A lone tryptophan sits among the nonpolar helical side chains at this site on a cyclic nucleotide-binding domain-containing protein from an unclassified Bdellovibrio. The starting binder was a 64-residue helical miniprotein. All structures and outcomes described here were computed, and none was measured in an experiment.

Target sequence: MSALEQLHKQEYKAGEFIFFQGDVEKHFYIIETGTVKICTMDRAGKEVEINRIADGESFGEFALLDNAPRSASAKCVTDVVVVRVSEDGFQELLNDLPVWANCMLKSFVGRLKKIMDEQKDQQV

Starting binder: MKKKSEEIKELRKEMEEVLEIVEEILEEREEKGEEDDDEEYKVLEALRKILKILIRFAKKLEKN

Predicted complex (target, then binder):
Amino acid sequence: MSALEQLHKQEYKAGEFIFFQGDVEKHFYIIETGTVKICTMDRAGKEVEINRIADGESFGEFALLDNAPRSASAKCVTDVVVVRVSEDGFQELLNDLPVWANCMLKSFVGRLKKIMDEQKDQQV
Amino acid sequence: MKKKSEEIKELRKEMEEVLEIVEEILEEREEKGEEDDDEEYKVLEALRKILKILIRFAKKLEKN
């Protein structure tokens, strides 16, 4: 079974949540069609929209780089089709690539993770 | 002694250059009609998708 078969399409209706703030799920998503908003809950319990994303964009990618619970919820603004990728599925995808591609992508991921970690340290 | 914003931009540009090469190869194979029965095409398509994700992540880091 190739790693490409680990990329499963999921369909959501407008108003549905793909994941909630605080979830420990290890998936990231690529939008094929539709619009998703990223939102959080403030201390008063009010929903705060952070961003909107649409066709061809991704969200939840911190799952690849960070072992933290979801910092925000993802809610469908329209009907949405996404490709869902698990952490294990991502690693299998990398392992199915030629060695040069695997090494290059792992290098990119590692460098992004280092920069992300440095930004978190400065925010403290 | 680079600033973090310059380091992120350089990384994003490196990934974009690789993506451009991958897209050129994919486009060439599509013009020849090789995409359906070519395992290398499927690997390159996966690489394109992964690179796009990483580039979007880099862009988000640049905004922070």
């Amino acid at each position: 079974m190739s790693a490409l078969e680990q990329l499963h399409k999921q369909e959501y209706k407008a108003g549905e949540f793909i994941f909630f703030q605080g979830d420990v799920e290890k998936h990231f998503y690529i939008i094929e069609t539709g619009t998703v908003k990223i939102c959080t809950m403030d201390r008063a319990g009010k929903e705060v929209e952070i961003n909107r994303i649409a066709d061809g964009e991704s969200f939840g990618e911190f799952a690849l780089l960070d072992n933290a619970p979801r910092s925000a919820s993802a809610k469908c603004v329209t009907d949405v089709v996404v490709v869902r990728v698990s952490e294990d599925g991502f690693q299998e995808l990398l392992n199915d690539l030629p060695v040069w591609a695997n090494c290059m992508l792992k290098s990119f991921v590692g460098r992004l993770k280092k920069i992300m970690d440095e930004q978190k340290d400065q925010q403290v | 002694m680079k600033k973090k914003s310059e380091e992120i931009k350089e990384l994003r540009k490196e990934m974009e250059e690789v993506l451009e090469i991958v897209e050129e190869i994919l486009e060439e194979r599509e013009e020849k009609g090789e995409e359906d029965d070519d395992e290398e095409y499927k690997v390159l398509e996966a690489l394109r998708k992964i690179l796009k994700i990483l580039i979007r992540f880099a862009k988000k880091l640049e905004k922070n």

The binder's first helix lay along the target from Met104 to Gln122, with binder Glu14 forming a salt bridge to target Arg111. Its second helix ran from target Leu97 and Trp100 across to Glu61 and Met116. Each candidate was built on the current lead, initially the starting binder, and all substitutions refer to the binder.

## Candidate 1

The predicted effect of p.Lys42Glu + p.Leu61Val on affinity was negligible, and the lead was unchanged. At the end of the second helix, Leu61 had rested on target Met116 and made a backbone hydrogen bond to Gln119. The shorter valine only grazed target Ile115 and Gln119. Glu42 brushed target Ser2, where lysine had no steady partner. Both positions appeared tolerant.

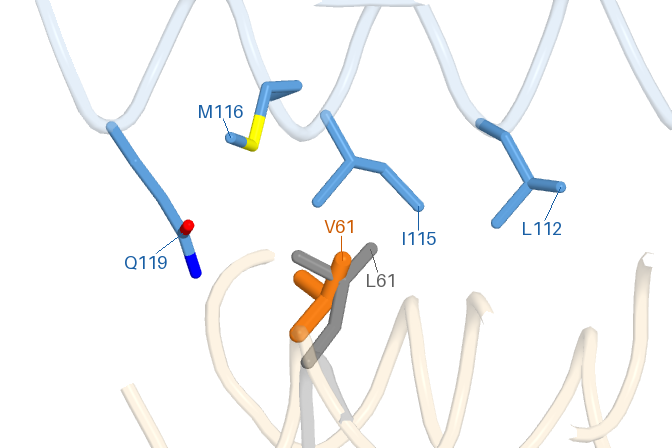
The p.Leu61Val site near target Met116 and Gln119, with the old side chain gray, the new one orange and target residues blue. The close-ups each come from a single predicted structure, whose polar contacts are dashed; some don't hold up in repeat predictions, and the text doesn't count them.

## Candidate 2

According to the prediction, the p.Val43Thr + p.Ala46Thr + p.Phe57Ile variant bound the target better, and it became the current lead. In the second helix, Thr43 kept valine's contacts with target Leu97 and Pro98, while Thr46 reached Leu93 and Leu97, which alanine had not. Ile57 retained target Glu61, Phe62 and Leu112 but gave up Leu65 and Met116.

Nearby, binder Leu61 gained target Phe62, and binder Asn64 hydrogen-bonded to Gln119. A smaller residue at 57 may have let the helix settle closer, but no substitution was tested alone.

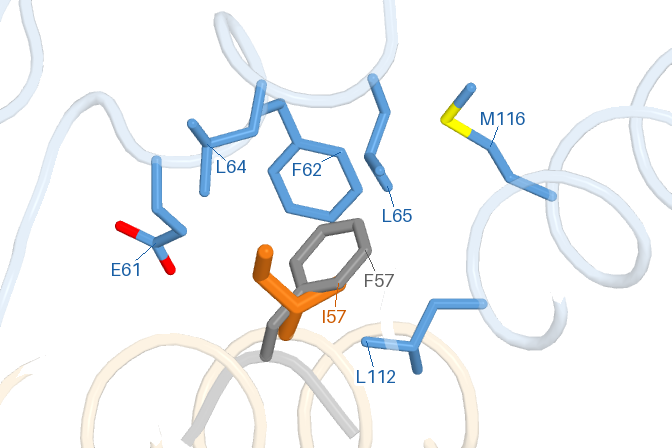
The p.Phe57Ile site among target Glu61, Phe62, Leu65, Leu112 and Met116.

## Candidate 3

Applied to the lead, p.Glu45Gly + p.Arg56Glu yielded a binder of equivalent predicted affinity and was not kept. Arg56 had hydrogen-bonded to the backbone of target Gly56 and leaned on Glu57, whereas glutamate merely skimmed target Glu61. Position 45 had no steady contact either way. The arginine's contacts therefore seemed dispensable.

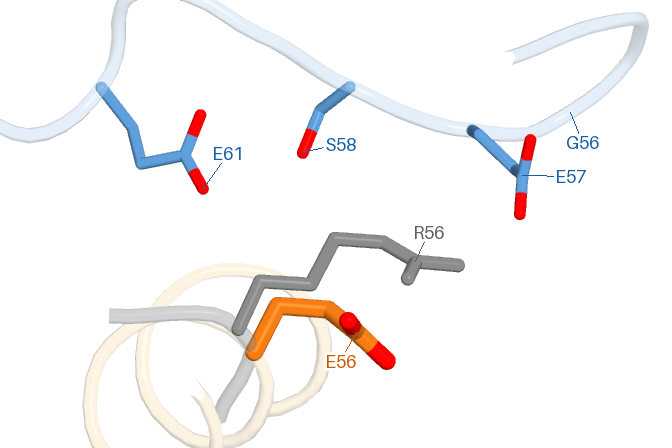
The p.Arg56Glu site beside target Gly56, Glu57 and Glu61.

## Candidate 4

With p.Glu35Val + p.Leu47Trp + p.Asn64Thr, the complex was predicted to form less readily, so the lead stood. Leu47 had sat against target Trp100, Met104 and Leu105, and tryptophan added Leu97 and Ala101. The terminal Thr64 lost asparagine's hydrogen bond to target Gln119, while loop position 35 stayed clear of the target. The bulky indole may have fitted poorly despite touching more, or the lost bond may have mattered.

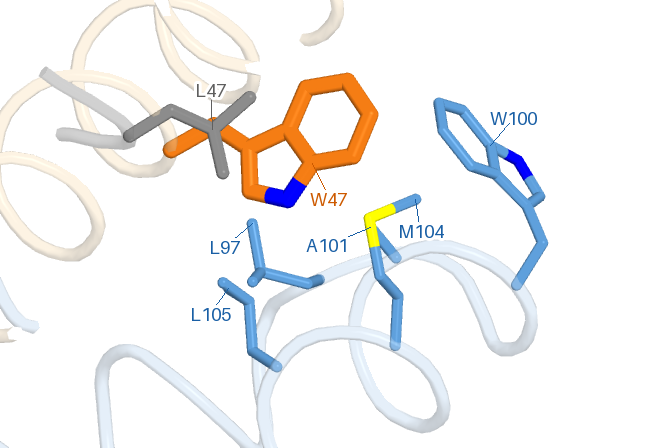
The p.Leu47Trp site against target Trp100, Met104 and Leu105.

## Candidate 5

Relative to the current lead, p.Ile50Ser + p.Leu54Lys + p.Ala58Ile made the predicted interaction far weaker and was dropped. Ile50 had nestled against target Phe90 and Leu105, Leu54 against Val109 and Leu112, and Ala58 had just reached Leu112. The variant could not be placed reliably, so its contacts were unknown. A small polar group and a charge would plausibly suit this greasy center badly, and Ile58 may have added crowding.

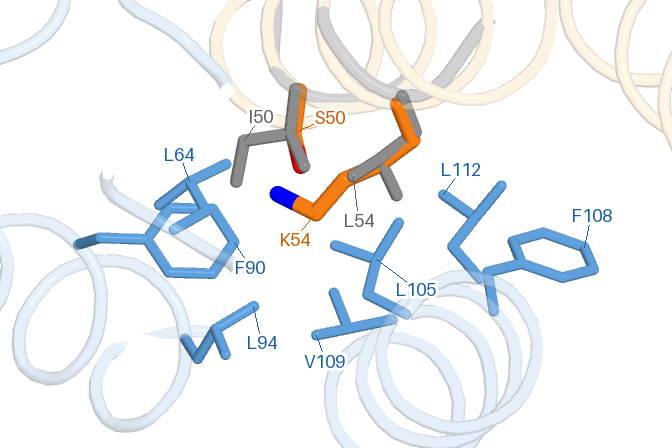
The p.Ile50Ser and p.Leu54Lys sites, laid onto the earlier design's pose, near target Phe90, Leu105, Val109 and Leu112.

## Candidate 6

Once p.Lys4Tyr + p.Glu45Ala was introduced, binding was expected to stay level, and the lead remained. Near the start of the first helix, Tyr4 preserved lysine's hydrogen bond to target Gln122 and laid its ring against Glu118 and Gln122. Ala45, like glutamate, had no steady partner. The added packing brought no evident benefit.

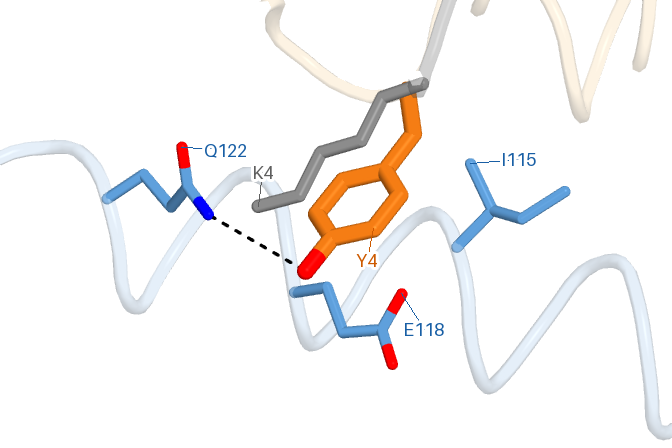
The p.Lys4Tyr site beside target Glu118 and Gln122.

## Candidate 7

For p.Lys4Arg + p.Glu7Leu, no effect on affinity was expected, and neither substitution was retained. Arg4 traded the hydrogen bond to target Gln122 for packing on Ile115 and Gln119. Leu7 removed a negative charge near target Glu118 but made only slight contact with Ile115, where glutamate had rested. Small gains and losses may have canceled.

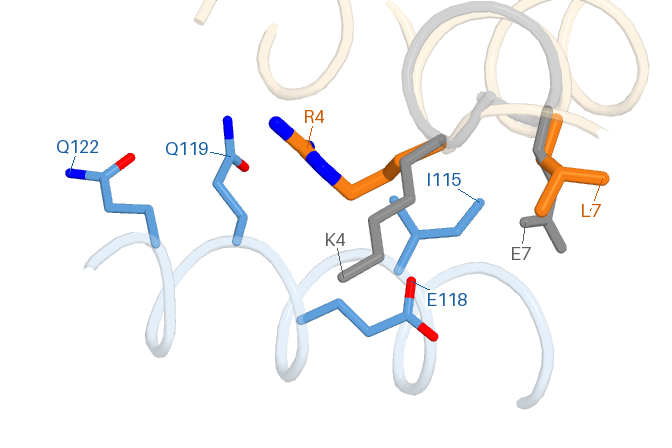
The p.Lys4Arg and p.Glu7Leu sites near target Ile115, Glu118, Gln119 and Gln122.

## Candidate 8

According to the prediction, the p.Leu11Arg + p.Arg56Asn variant bound far worse than the current lead, and it was set aside. Leu11, in the first helix, had lain against target Phe108, Arg111 and Leu112. Arginine kept only Arg111, bringing two positive charges together. Asn56 found hydrogen bonds to target Ser58 and Glu61, but binder Leu61 and Asn64 lost theirs to Gln119. Repulsion and lost nonpolar packing at position 11 offered a plausible, though unisolated, explanation.

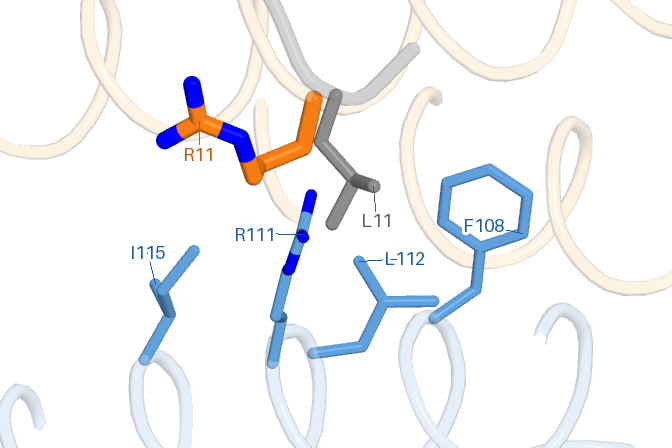
The p.Leu11Arg site facing target Phe108, Arg111 and Leu112.

## Candidate 9

Applied to the lead, p.Lys4Tyr + p.Ile8Ala yielded a binder predicted to be equivalent, and it was not adopted. This time Tyr4 rested on target Glu118 without lysine's hydrogen bond to Gln122. Ala8 still reached target Ile115, as isoleucine had, and binder Leu61 picked up Leu112 and Ile115, perhaps compensating for the lost bulk.

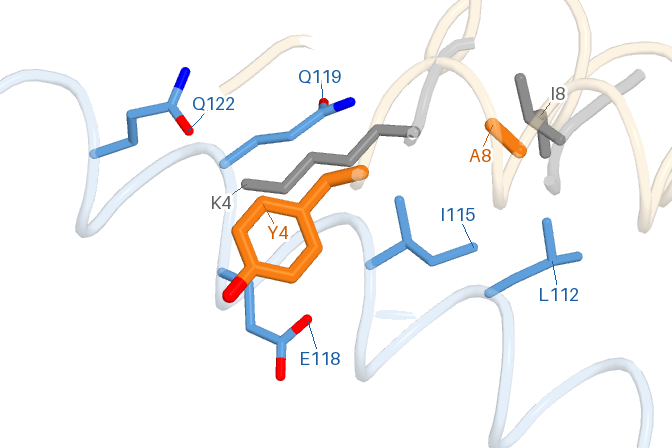
The p.Lys4Tyr and p.Ile8Ala sites near target Ile115, Glu118 and Gln122.

## Candidate 10

With p.Ile50Phe + p.Ile53Thr + p.Leu54Glu, the complex was predicted to form far less readily, and the lead held. Ile50 had contacted target Phe90 and Leu105, Ile53 had contacted Phe28 and Glu61, and Leu54 had covered Val109 and Leu112. No trustworthy arrangement emerged for the variant. As in candidate 5, a charge at 54 was a likely liability, though altered size at 50 or polarity at 53 could also have contributed.

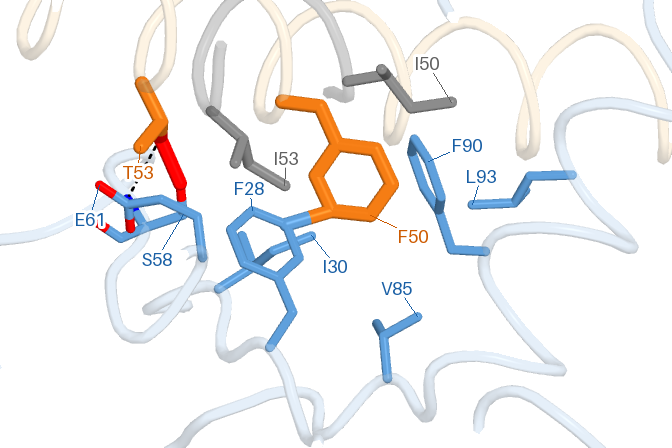
The p.Ile50Phe and p.Ile53Thr sites near target Phe28, Glu61 and Phe90.

## Candidate 11

Relative to the current lead, p.Asp36Lys + p.Lys49Phe made the predicted interaction stronger, and both substitutions were carried forward. Lys49, in the second helix, had lacked a steady partner. Phenylalanine reached a nonpolar patch formed by target Leu4, Leu7, Ile30 and Leu93. Covering that patch would suit an aromatic ring and could explain the gain. Loop position 36 made no steady contact before or after, but an effect of its charge reversal could not be excluded.

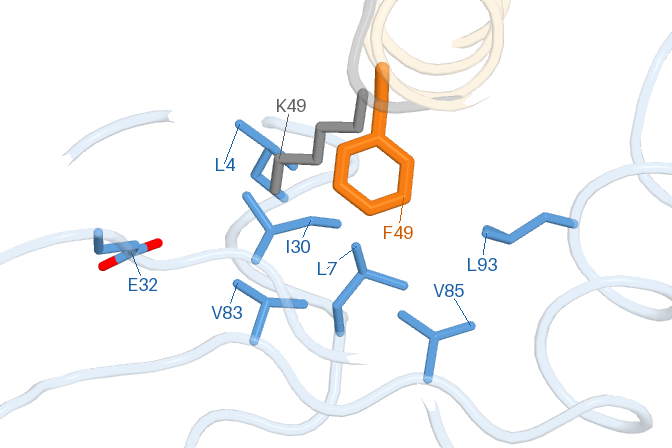
The p.Lys49Phe site among target Leu4, Leu7, Ile30 and Leu93.

## Candidate 12

Once p.Leu11Thr + p.Lys42Gln + p.Arg56Thr was introduced, binding was expected to stay level, leaving the lead in place. Thr11 lost leucine's contact with target Phe108 but kept Arg111 and Leu112, adding a hydrogen bond to Arg111. Binder Glu14 now touched Phe108. Gln42 lost a faint contact with target Met1, and Thr56 gave up the bond to target Gly56. Set beside candidate 8, this suggested that position 11 tolerated a small neutral polar residue better than a long positive one.

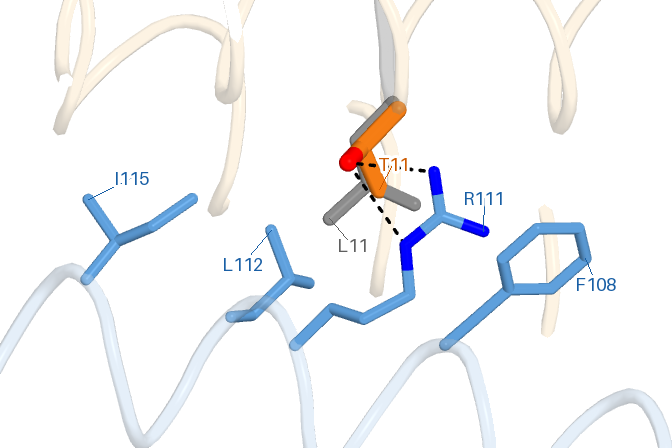
The p.Leu11Thr site facing target Phe108, Arg111 and Leu112.

## Candidate 13

The predicted effect of p.Glu45Ala + p.Lys59Gln on affinity was negligible, and the pair was not kept. Glu45 had brushed target Ser2, and alanine brushed target Leu4 instead. Position 59 had no steady contact with either side chain, so little changed at the interface.

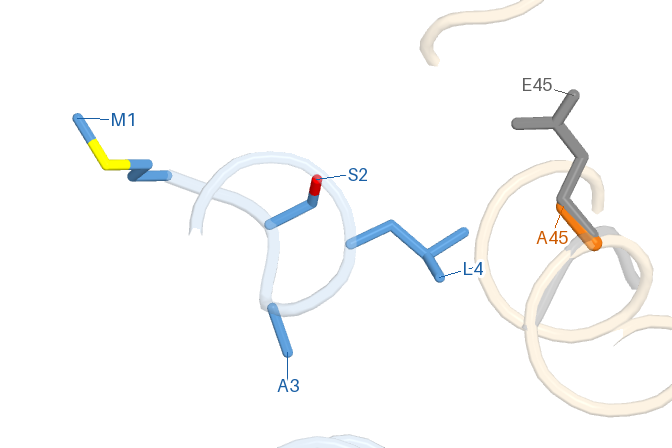
The p.Glu45Ala site near target Ser2 and Leu4.

## Candidate 14

According to the prediction, the p.Lys4Arg + p.Leu51Arg + p.Arg56Lys variant bound far worse, and the lead stood. Arg4 gained a salt bridge to target Glu118 and a hydrogen bond to Gln122, while Lys56 lost the bond to target Gly56. Leu51 had pressed on target Leu105 and Phe108. Arginine still did, adding Met104, but placed a charge on a nonpolar surface.

Binder Met15, Val18 and Thr43 also lost contacts with target Leu112, Met104 and Leu97, respectively. Since positions 4 and 56 had tolerated other changes, Arg51 was the likeliest cause, though it was not tested alone.

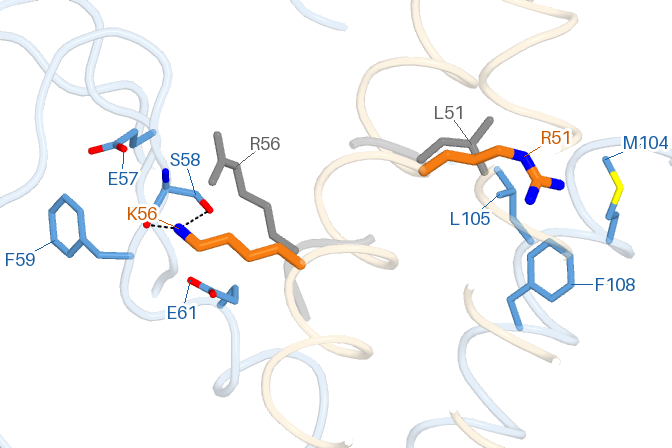
The p.Arg56Lys and p.Leu51Arg sites near target Glu57, Glu61, Leu105 and Phe108.

## Candidate 15

Applied to the lead, p.Lys4Tyr + p.Ile8Val yielded a binder of equivalent predicted strength and was passed over. Tyr4 lay against target Gln119 and Gln122, which lysine had only grazed, and Val8 kept isoleucine's contact with target Ile115. Once again, tyrosine's extra packing came with no clear gain.

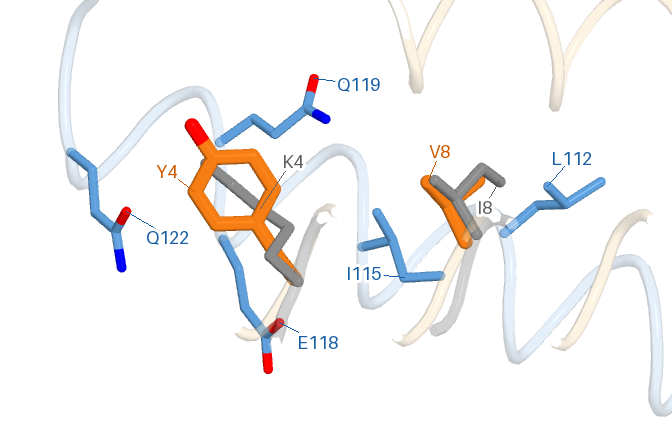
The p.Lys4Tyr and p.Ile8Val sites near target Ile115, Gln119 and Gln122.

## Candidate 16

With p.Thr43Ile + p.Lys60Glu, the complex was predicted to form as readily as before, so the lead was unchanged. Ile43 kept threonine's contacts with target Leu97 and Pro98. Glu60 still touched target Phe62 but lost lysine's salt bridge to Glu61 and hydrogen bond to the Ser58 backbone. Binder Arg56 gained a bond to Ser58, perhaps offsetting this, and the salt bridge appeared nonessential.

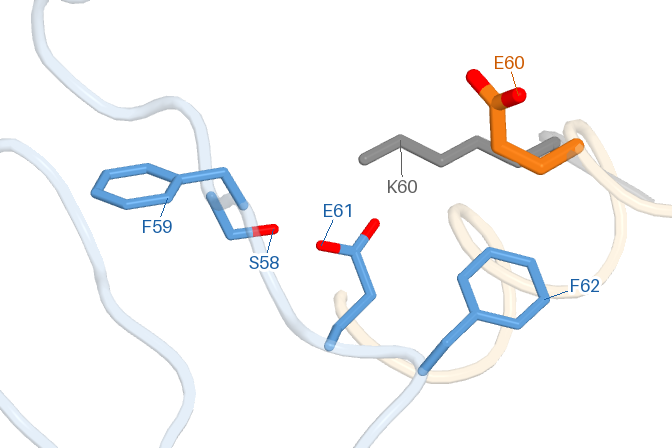
The p.Lys60Glu site beside target Ser58, Glu61 and Phe62.

## Candidate 17

Relative to the current lead, p.Lys42Gln + p.Asn64Gln made the predicted interaction neither stronger nor weaker and was not retained. Gln42 lost the glancing contact with target Met1. Gln64 only skimmed target Phe62 and Gln119, without asparagine's hydrogen bond. That bond thus seemed minor, which pointed more toward Trp47 as the difficulty in candidate 4.

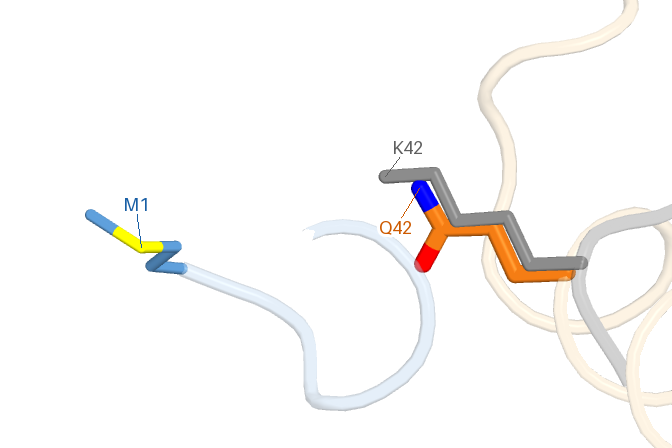
The p.Lys42Gln site near target Met1.

## Candidate 18

Once p.Glu7Val + p.Leu61Ile was introduced, binding was expected to stay level, and the lead remained. Val7 kept contact with target Ile115 and removed the like charge near Glu118. Ile61 held target Phe62 but lost Met116 and the backbone bond to Gln119. The outcome agreed with the earlier tolerance at both positions.

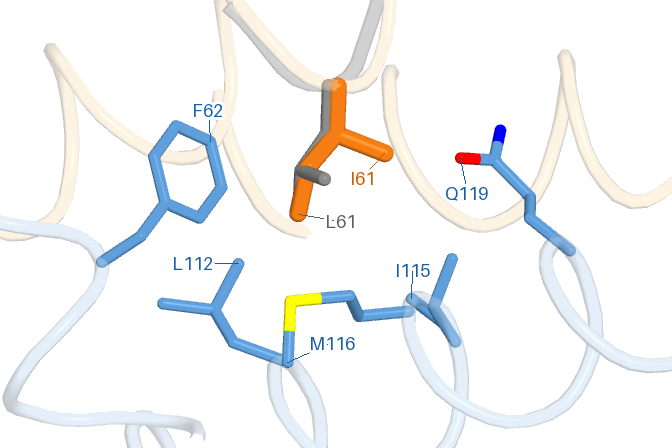
The p.Leu61Ile site near target Phe62, Met116 and Gln119.

## Candidate 19

The predicted effect of p.Lys4Trp + p.Ile8Leu + p.Arg56Thr on affinity was beneficial, and this variant became the lead. Where lysine had made only fleeting contacts, Trp4 spread over target Ile115, Glu118 and Gln119 and hydrogen-bonded to Gln122. Leu8 stayed on target Ile115, and Thr56 exchanged the bond to target Gly56 for slight contacts with Ser58 and Glu61. The broad indole may have covered this end of the target helix better than tyrosine had, but its contribution could not be separated from the others.

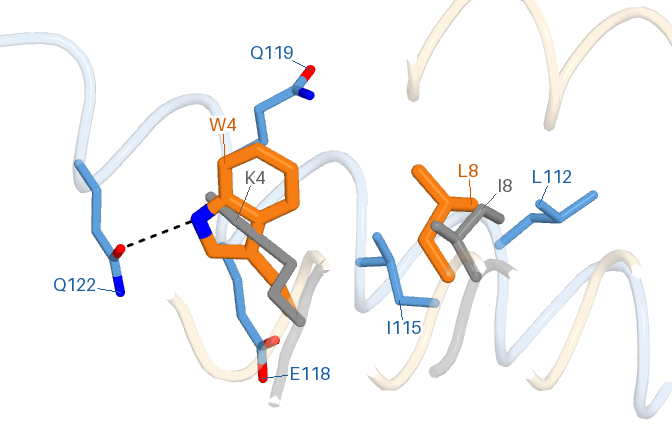
The p.Lys4Trp and p.Ile8Leu sites near target Ile115, Glu118, Gln119 and Gln122.

## What the predictions favored

Candidate 19 was the best design overall, with a confidently modelled interface and far better predicted binding than the start. It combined the substitutions of candidates 2, 11 and 19.

Final binder: MKKWSEELKELRKEMEEVLEIVEEILEEREEKGEEKDDEEYKTLETLRFILKILITIAKKLEKN

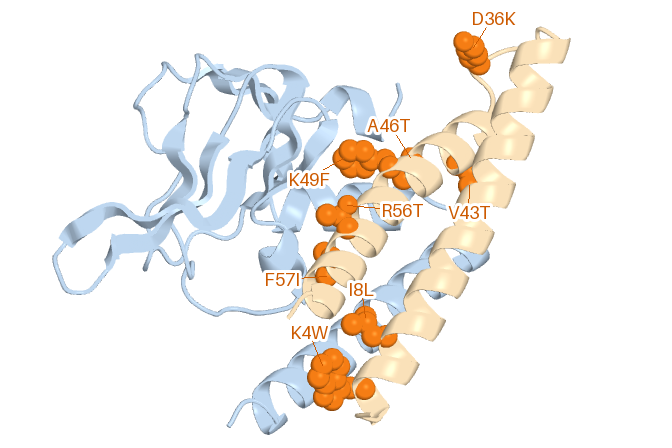
The whole final complex, with the target pale blue, the binder pale orange and side chains that differ from the start as orange spheres.

The predictions favored a core of medium-sized aliphatic side chains at binder positions 47, 50, 51, 53, 54 and 57, covering target Phe28, Phe62, Phe90, Trp100, Leu105, Phe108, Val109 and Leu112. Binder Leu11 and Met15 extended this surface, beside the salt bridge from Glu14 to target Arg111, although positions 14 and 15 were never varied.

Predicted gains came in combinations that widened the covered area: Thr46 on target Leu93 and Leu97, Phe49 on the patch around target Leu4 and Ile30, and Trp4 near target Ile115 and Gln122. Binder positions 7, 8, 42, 43, 45, 56, 59, 60, 61 and 64 accepted substitutions, and peripheral hydrogen bonds and salt bridges appeared to count for little.

The features to avoid, each inferred from combined substitutions, were a charge at binder position 51 or 54, a positive residue at 11 facing target Arg111, and probably tryptophan at 47 or a marked change of size or polarity at 50.